The starting design is a 94-residue helical minibinder that rests its third and fourth helices against the endoribonuclease MazF3.

Target: MRPVHIAALDTPRPVLVLTRELVRPHLGSVTVAPITSTIRGLSTEVRVNRRNGLSGDSVVSCDNITTVPVAALGEQVGILLDHQESQLAEAIAMAFDLT

Starting design: NRLLRLIAEMERIGDRIERAESPREVARLSARYQRVGDRYRRLARRTGASYATKVRLYRALRRYLRLMTRAYGNSDDDAAWDRFTRFMVRMLSQ

Binder helix 3 gathers Tyr58, Leu61, Arg62 and Leu65 around the target's Met1. On helix 4, Trp81 lies against target Arg51 and Leu81, while Met88 touches target Met1 and Ile79. All structures and effects of substitutions described here are computed predictions, not measurements.

## Mutant 1: W81Q

Problem: Binder Trp81 contacts target Arg51 and Leu81 and hydrogen-bonds to the Arg51 backbone. Does W81Q weaken the modelled interaction?

Solution: Yes, the predicted interaction weakens. No reliable pose emerges, so new contacts cannot be assigned. Glutamine probably cannot replace the broad indole surface.

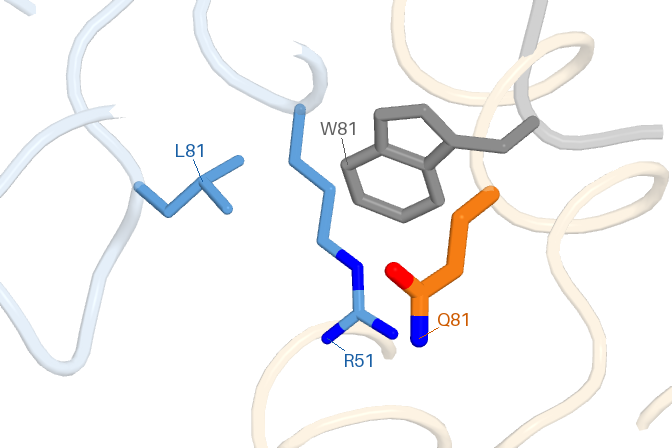
W81Q beside target Arg51 and Leu81, with the old side chain gray, the new one orange and target residues blue. Throughout, dashed lines are the polar contacts of just the one model drawn; the description keeps to bonds found in a majority of the models.

## Mutant 2: W81Y

Problem: W81Y offers target Arg51 and Leu81 a different aromatic ring. Would this variant be predicted to bind more weakly than the running best, or more strongly?

Solution: More weakly, most likely. The pose is again uncertain. Aromatic character alone seems insufficient, and the starting design remains the running best.

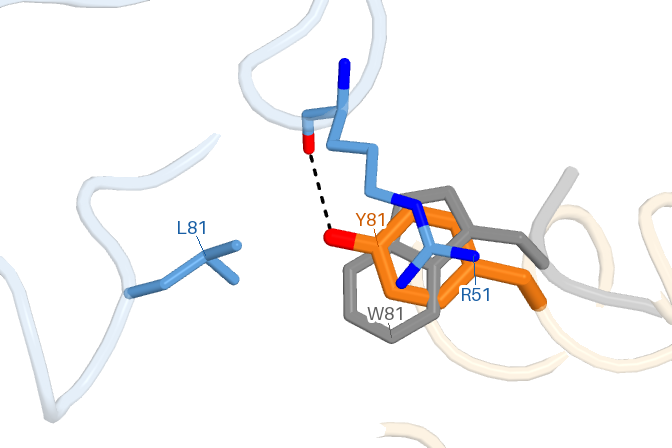
W81Y beside target Arg51 and Leu81.

## Mutant 3: T85L

Problem: Binder Thr85, on helix 4, has no lasting target contact. Compared with the running best, does T85L improve computed binding?

Solution: Yes, predicted binding improves, and T85L is carried forward. Leucine reaches target Ile79, plausibly extending the hydrophobic interface. Elsewhere, binder Ser93 gains a hydrogen bond to target Gln76, and binder Asp78 loses its salt bridge to target Arg51.

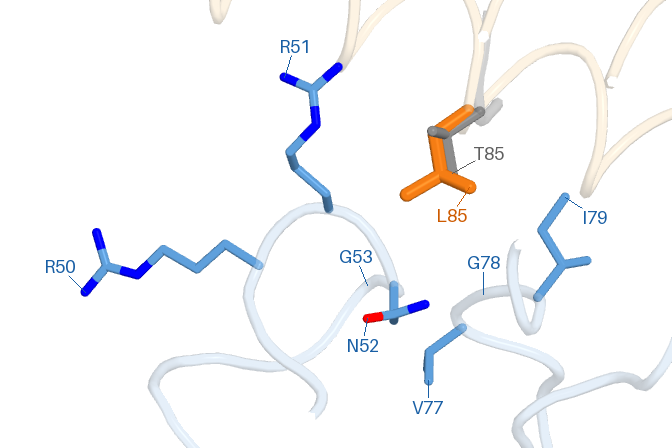
T85L with nearby target residues, including Arg51, Gly78 and Ile79.

## Mutant 4: Y72F

Problem: Binder Tyr72, on helix 3, hydrogen-bonds through its own backbone to target Arg51. Does Y72F bring about stronger modelled binding?

Solution: No, predicted binding roughly matches the running best, which keeps tyrosine. The backbone bond survives, suggesting that the hydroxyl is dispensable. Binder Tyr51 also gains contact with target Leu22.

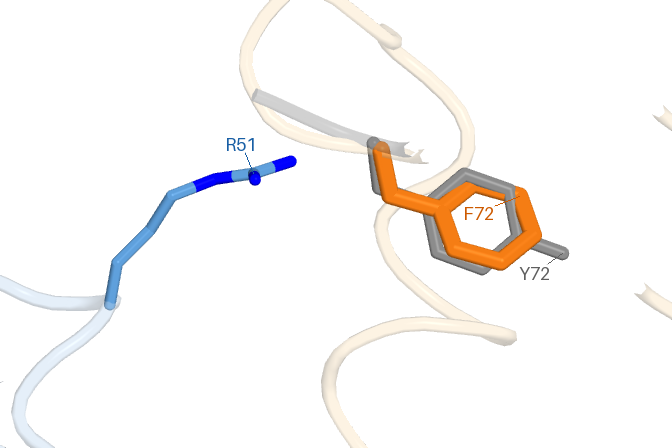
Y72F beside target Arg51.

## Mutant 5: M88L

Problem: Binder Met88, on helix 4, lies against target Met1 and Ile79. Does M88L weaken the predicted interaction?

Solution: Yes, the modelled interaction weakens. Leucine only grazes Ile79 and leaves Met1, and binder Ser93 loses its bond to target Gln76. The shorter, branched side chain probably lacks methionine's reach.

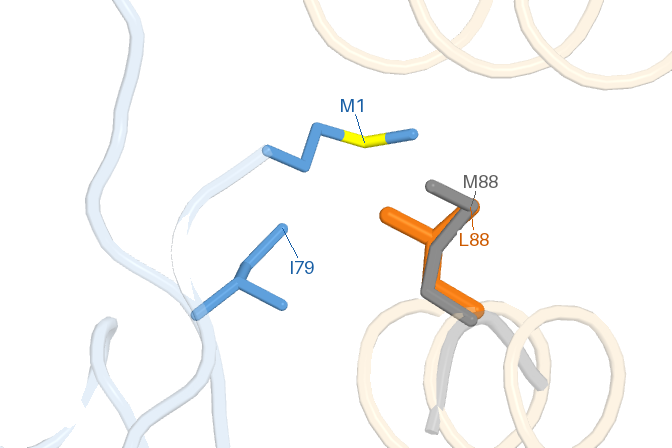
M88L beside target Met1 and Ile79.

## Mutant 6: Y72E

Problem: Y72E puts an acid in place of binder Tyr72, whose backbone bonds to target Arg51. Would computed binding be weaker or stronger?

Solution: Probably neither; the predictions are roughly equal, and tyrosine stays. Glutamate merely brushes Arg51, forming no salt bridge, while binder Tyr51 picks up target Leu22. Neither the ring nor the backbone bond appears essential.

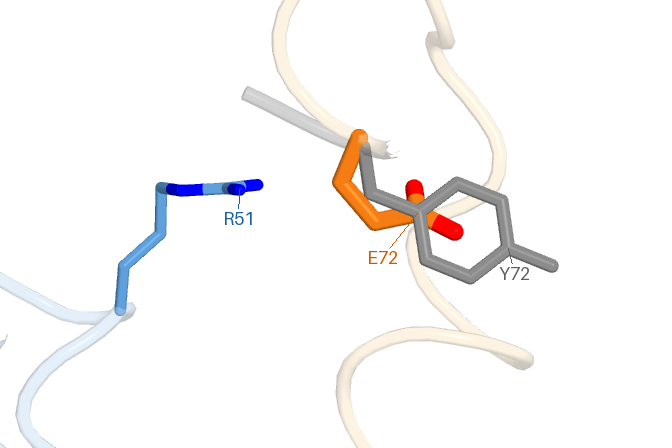
Y72E beside target Arg51.

## Mutant 7: L92M

Problem: Binder Leu92, on helix 4, touches target Met1. Is the L92M version expected to improve on the running best?

Solution: Yes, predicted binding improves greatly, and L92M is kept. Methionine contacts target Met1, Pro3 and Ile79, so its flexible chain seems to fit this nonpolar patch better. Binder Tyr51 gains contact with target Leu22, although binder Tyr58 and Ser93 lose their hydrogen bonds to the target.

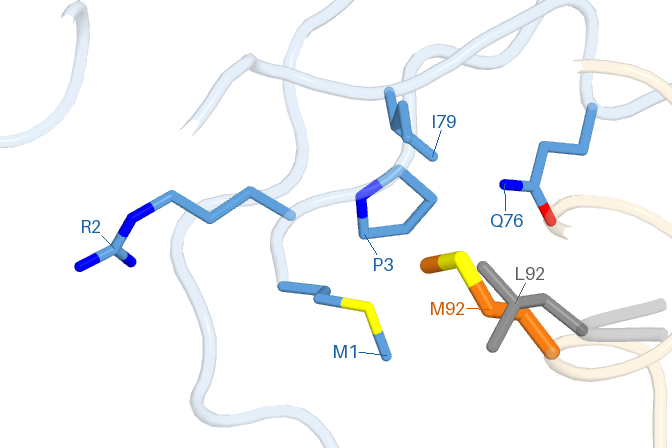
L92M with nearby target residues, including Met1, Pro3 and Ile79.

## Mutant 8: M92Q

Problem: Binder Met92 now spans target Met1, Pro3 and Ile79. Does M92Q bring about stronger predicted binding?

Solution: No, computed binding weakens. Glutamine still touches target Met1 and hydrogen-bonds to its backbone and to target Glu21 and Gln76. Binder Tyr58 also regains its bond to that backbone. These bonds apparently cannot repay the lost packing against Pro3 and Ile79.

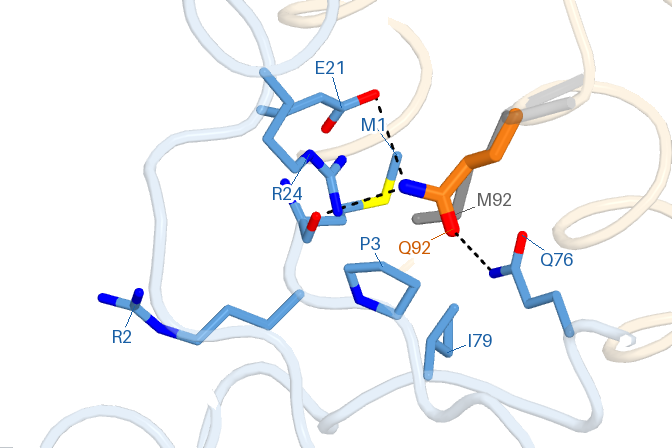
M92Q with nearby target residues, including Met1, Pro3, Glu21, Gln76 and Ile79.

## Mutant 9: M92S

Problem: M92S places a small polar side chain where binder Met92 meets target Met1, Pro3 and Ile79. Does it weaken the modelled interaction?

Solution: Yes, it is predicted to. Serine makes only glancing contact with target Met1, Gln76 and Ile79. Taken with leucine and glutamine, this suggests the site needs both length and nonpolar character.

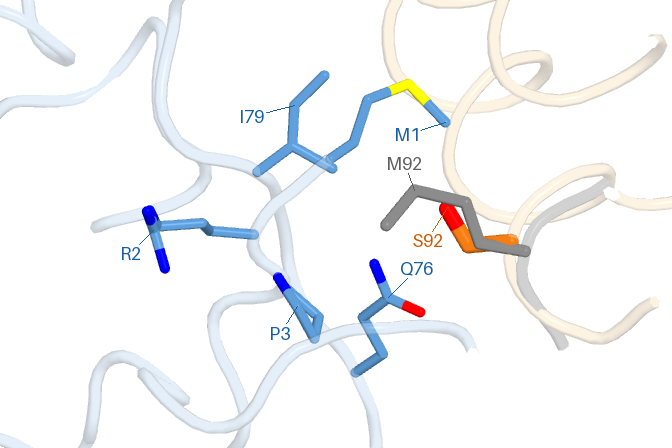
M92S with nearby target residues, including Met1, Pro3, Gln76 and Ile79.

## Mutant 10: T69E

Problem: Binder Thr69, on helix 3, scarcely reaches target Leu81 and His83. Would the T69E variant be expected to bind more weakly or more strongly?

Solution: More strongly, the prediction says, and T69E joins the running best. Glutamate lies against target Leu81 and Asp82 and hydrogen-bonds to the Asp82 backbone and to His83. Binder Leu65 also gains contact with Asp82. These gains presumably outweigh having two negative charges close together.

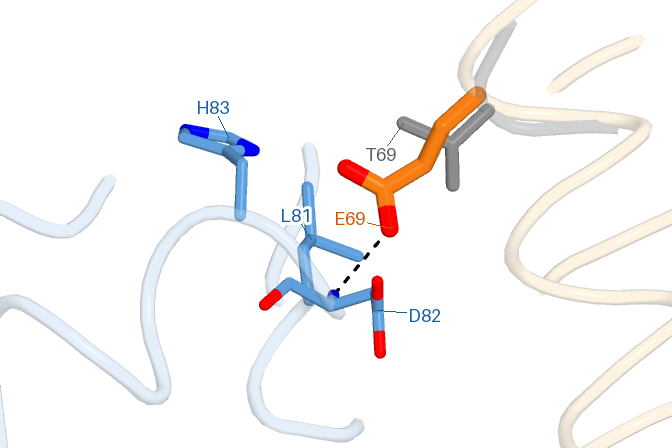
T69E beside target Leu81, Asp82 and His83.

## Mutant 11: Y58R

Problem: Binder Tyr58, on helix 3, rests against target Met1, Glu21 and Leu22. Compared with the running best, does Y58R improve computed binding?

Solution: No, predicted binding is on a par, so tyrosine stays. Arginine contacts only Glu21, forming a salt bridge, and binder Lys54 loses touch with Leu22. The new charge pair may simply offset the lost packing.

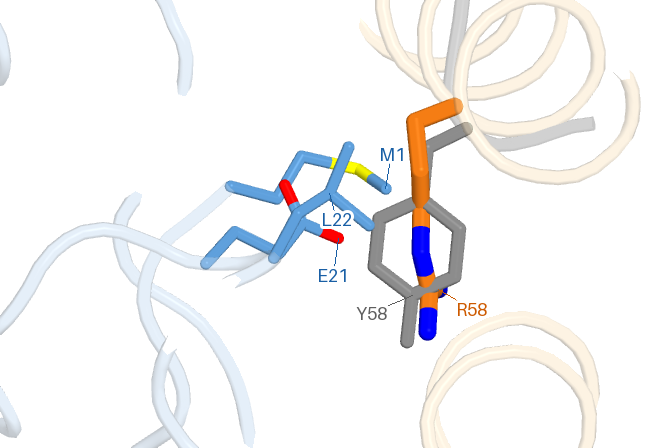
Y58R beside target Met1, Glu21 and Leu22.

## Mutant 12: K54V

Problem: Binder Lys54, on helix 3, touches target Leu22 and sits near the similarly charged target Arg24. Does K54V bring about stronger modelled binding?

Solution: No, predicted binding weakens sharply, and the binder cannot be placed with confidence. The contacts do not explain this, since Y58R loses the same Leu22 contact without a net penalty. Valine's poor fit to helices may contribute.

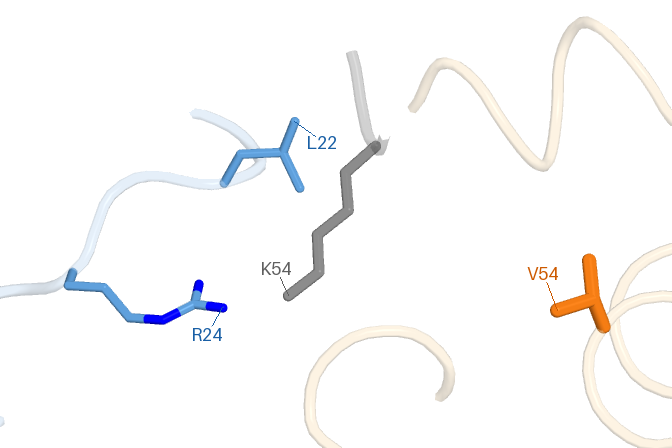
K54V laid onto the running best's pose, beside target Leu22 and Arg24.

## Mutant 13: W81Q

Problem: Binder Trp81 still contacts target Arg51 and Leu81. With T85L/L92M/T69E in place, does W81Q weaken the computed interaction?

Solution: Yes, the predicted interaction weakens here too. Glutamine touches and hydrogen-bonds to Arg51 but misses Leu81. Binder Leu85 shifts from target Ile79 to Gly78, and binder Lys54 leaves target Leu22. Tryptophan's bulk may help seat the wider interface.

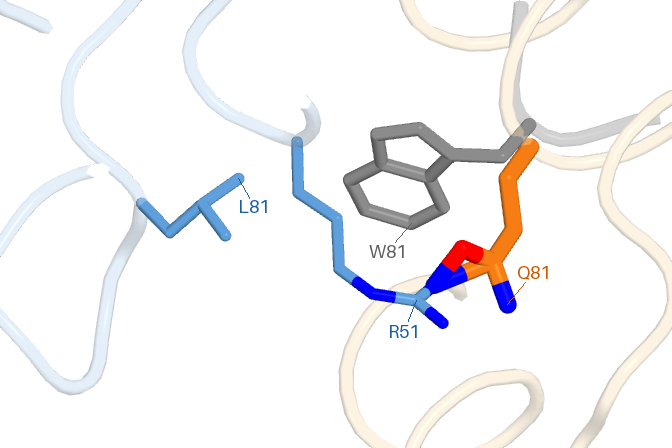
W81Q beside target Arg51 and Leu81.

## Mutant 14: Q94D

Problem: Gln94, at the binder's C-terminus, makes no consistent target contact. Would the Q94D variant be predicted to bind more weakly or more strongly?

Solution: Probably neither; computed binding is roughly equal, and glutamine stays. Aspartate finds no steady partner either, which likely explains the indifference.

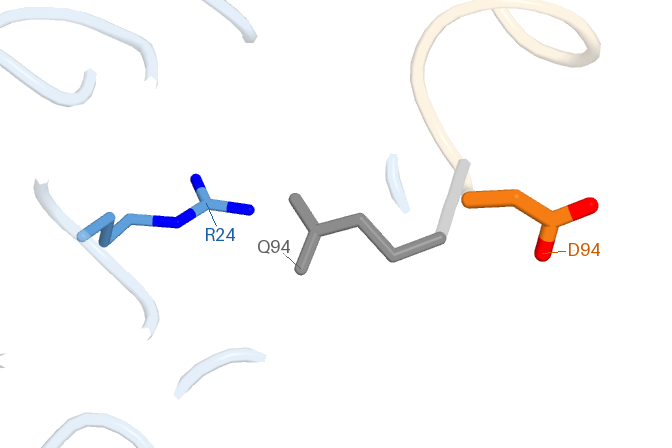
Q94D shown with target Arg24.

## Mutant 15: E69I

Problem: Binder Glu69 engages target Leu81, Asp82 and His83, with its charge close to that of Asp82. Is the E69I version expected to improve on the running best?

Solution: No, predicted binding declines steeply. Isoleucine only skims Leu81 and Asp82, and both hydrogen bonds vanish. Binder Leu65 loses those two neighbors and binder Lys54 loses target Leu22, although binder Asp78 regains its salt bridge to target Arg51. Glutamate's reach and hydrogen bonds seem to matter more than relief from repulsion.

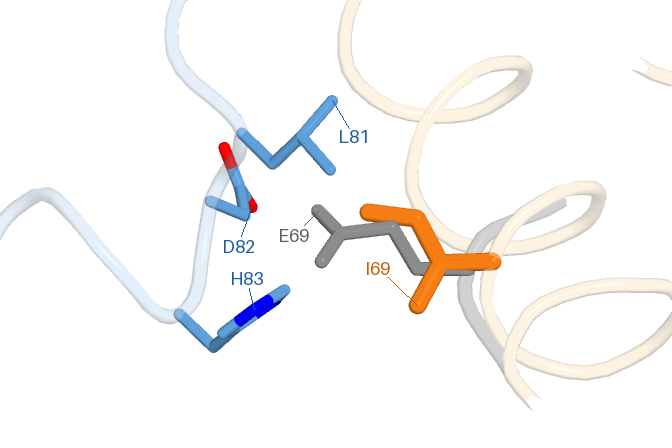
E69I beside target Leu81, Asp82 and His83.

## Mutant 16: R62E

Problem: Binder Arg62, on helix 3, leans on target Met1. Does R62E bring about stronger predicted binding?

Solution: No, modelled binding about matches the running best, so arginine stays. Glutamate keeps the Met1 contact and bonds to its backbone, while binder Lys54 and Tyr58 lose target Leu22. The gain and losses may cancel.

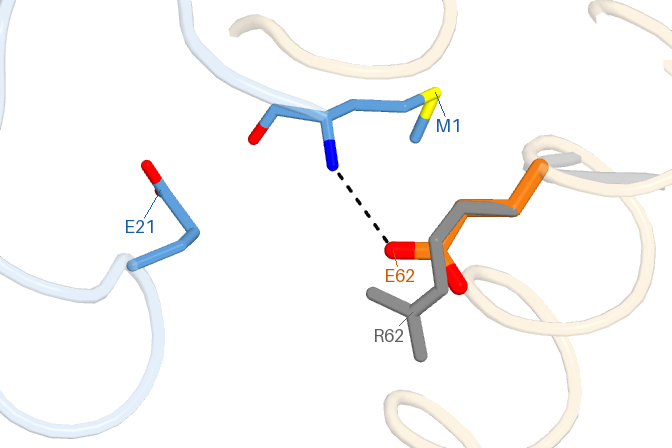
R62E beside target Met1 and Glu21.

## What the predictions favor

The best design overall is T69E/T85L/L92M, predicted to bind far better than the start.

Final design: NRLLRLIAEMERIGDRIERAESPREVARLSARYQRVGDRYRRLARRTGASYATKVRLYRALRRYLRLMERAYGNSDDDAAWDRFLRFMVRMMSQ

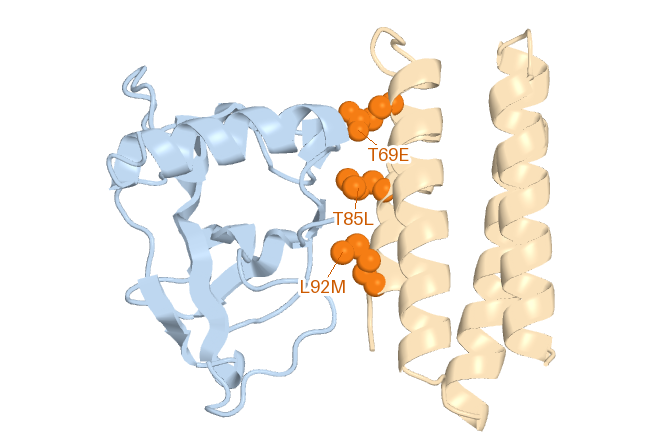
The final complex, with the target pale blue, the binder pale orange and side chains that differ from the start as orange spheres.

The predictions favor nonpolar coverage of target Met1, Pro3 and Ile79, with leucine at binder position 85 and long, flexible methionines at 88 and 92. They also favor tryptophan at binder position 81, against target Arg51 and Leu81, and glutamate at 69, hydrogen-bonding to target His83 and the Asp82 backbone. Binder Lys54 is worth keeping, though the reason is unclear.

They disfavor smaller side chains at binder position 81, leucine at 88, polar residues at 92, isoleucine at 69 and valine at 54. Binder positions 58, 62, 72 and 94 tolerate the substitutions tried. On this target, an extra hydrogen bond or salt bridge brings no predicted gain when it comes at the expense of nonpolar packing.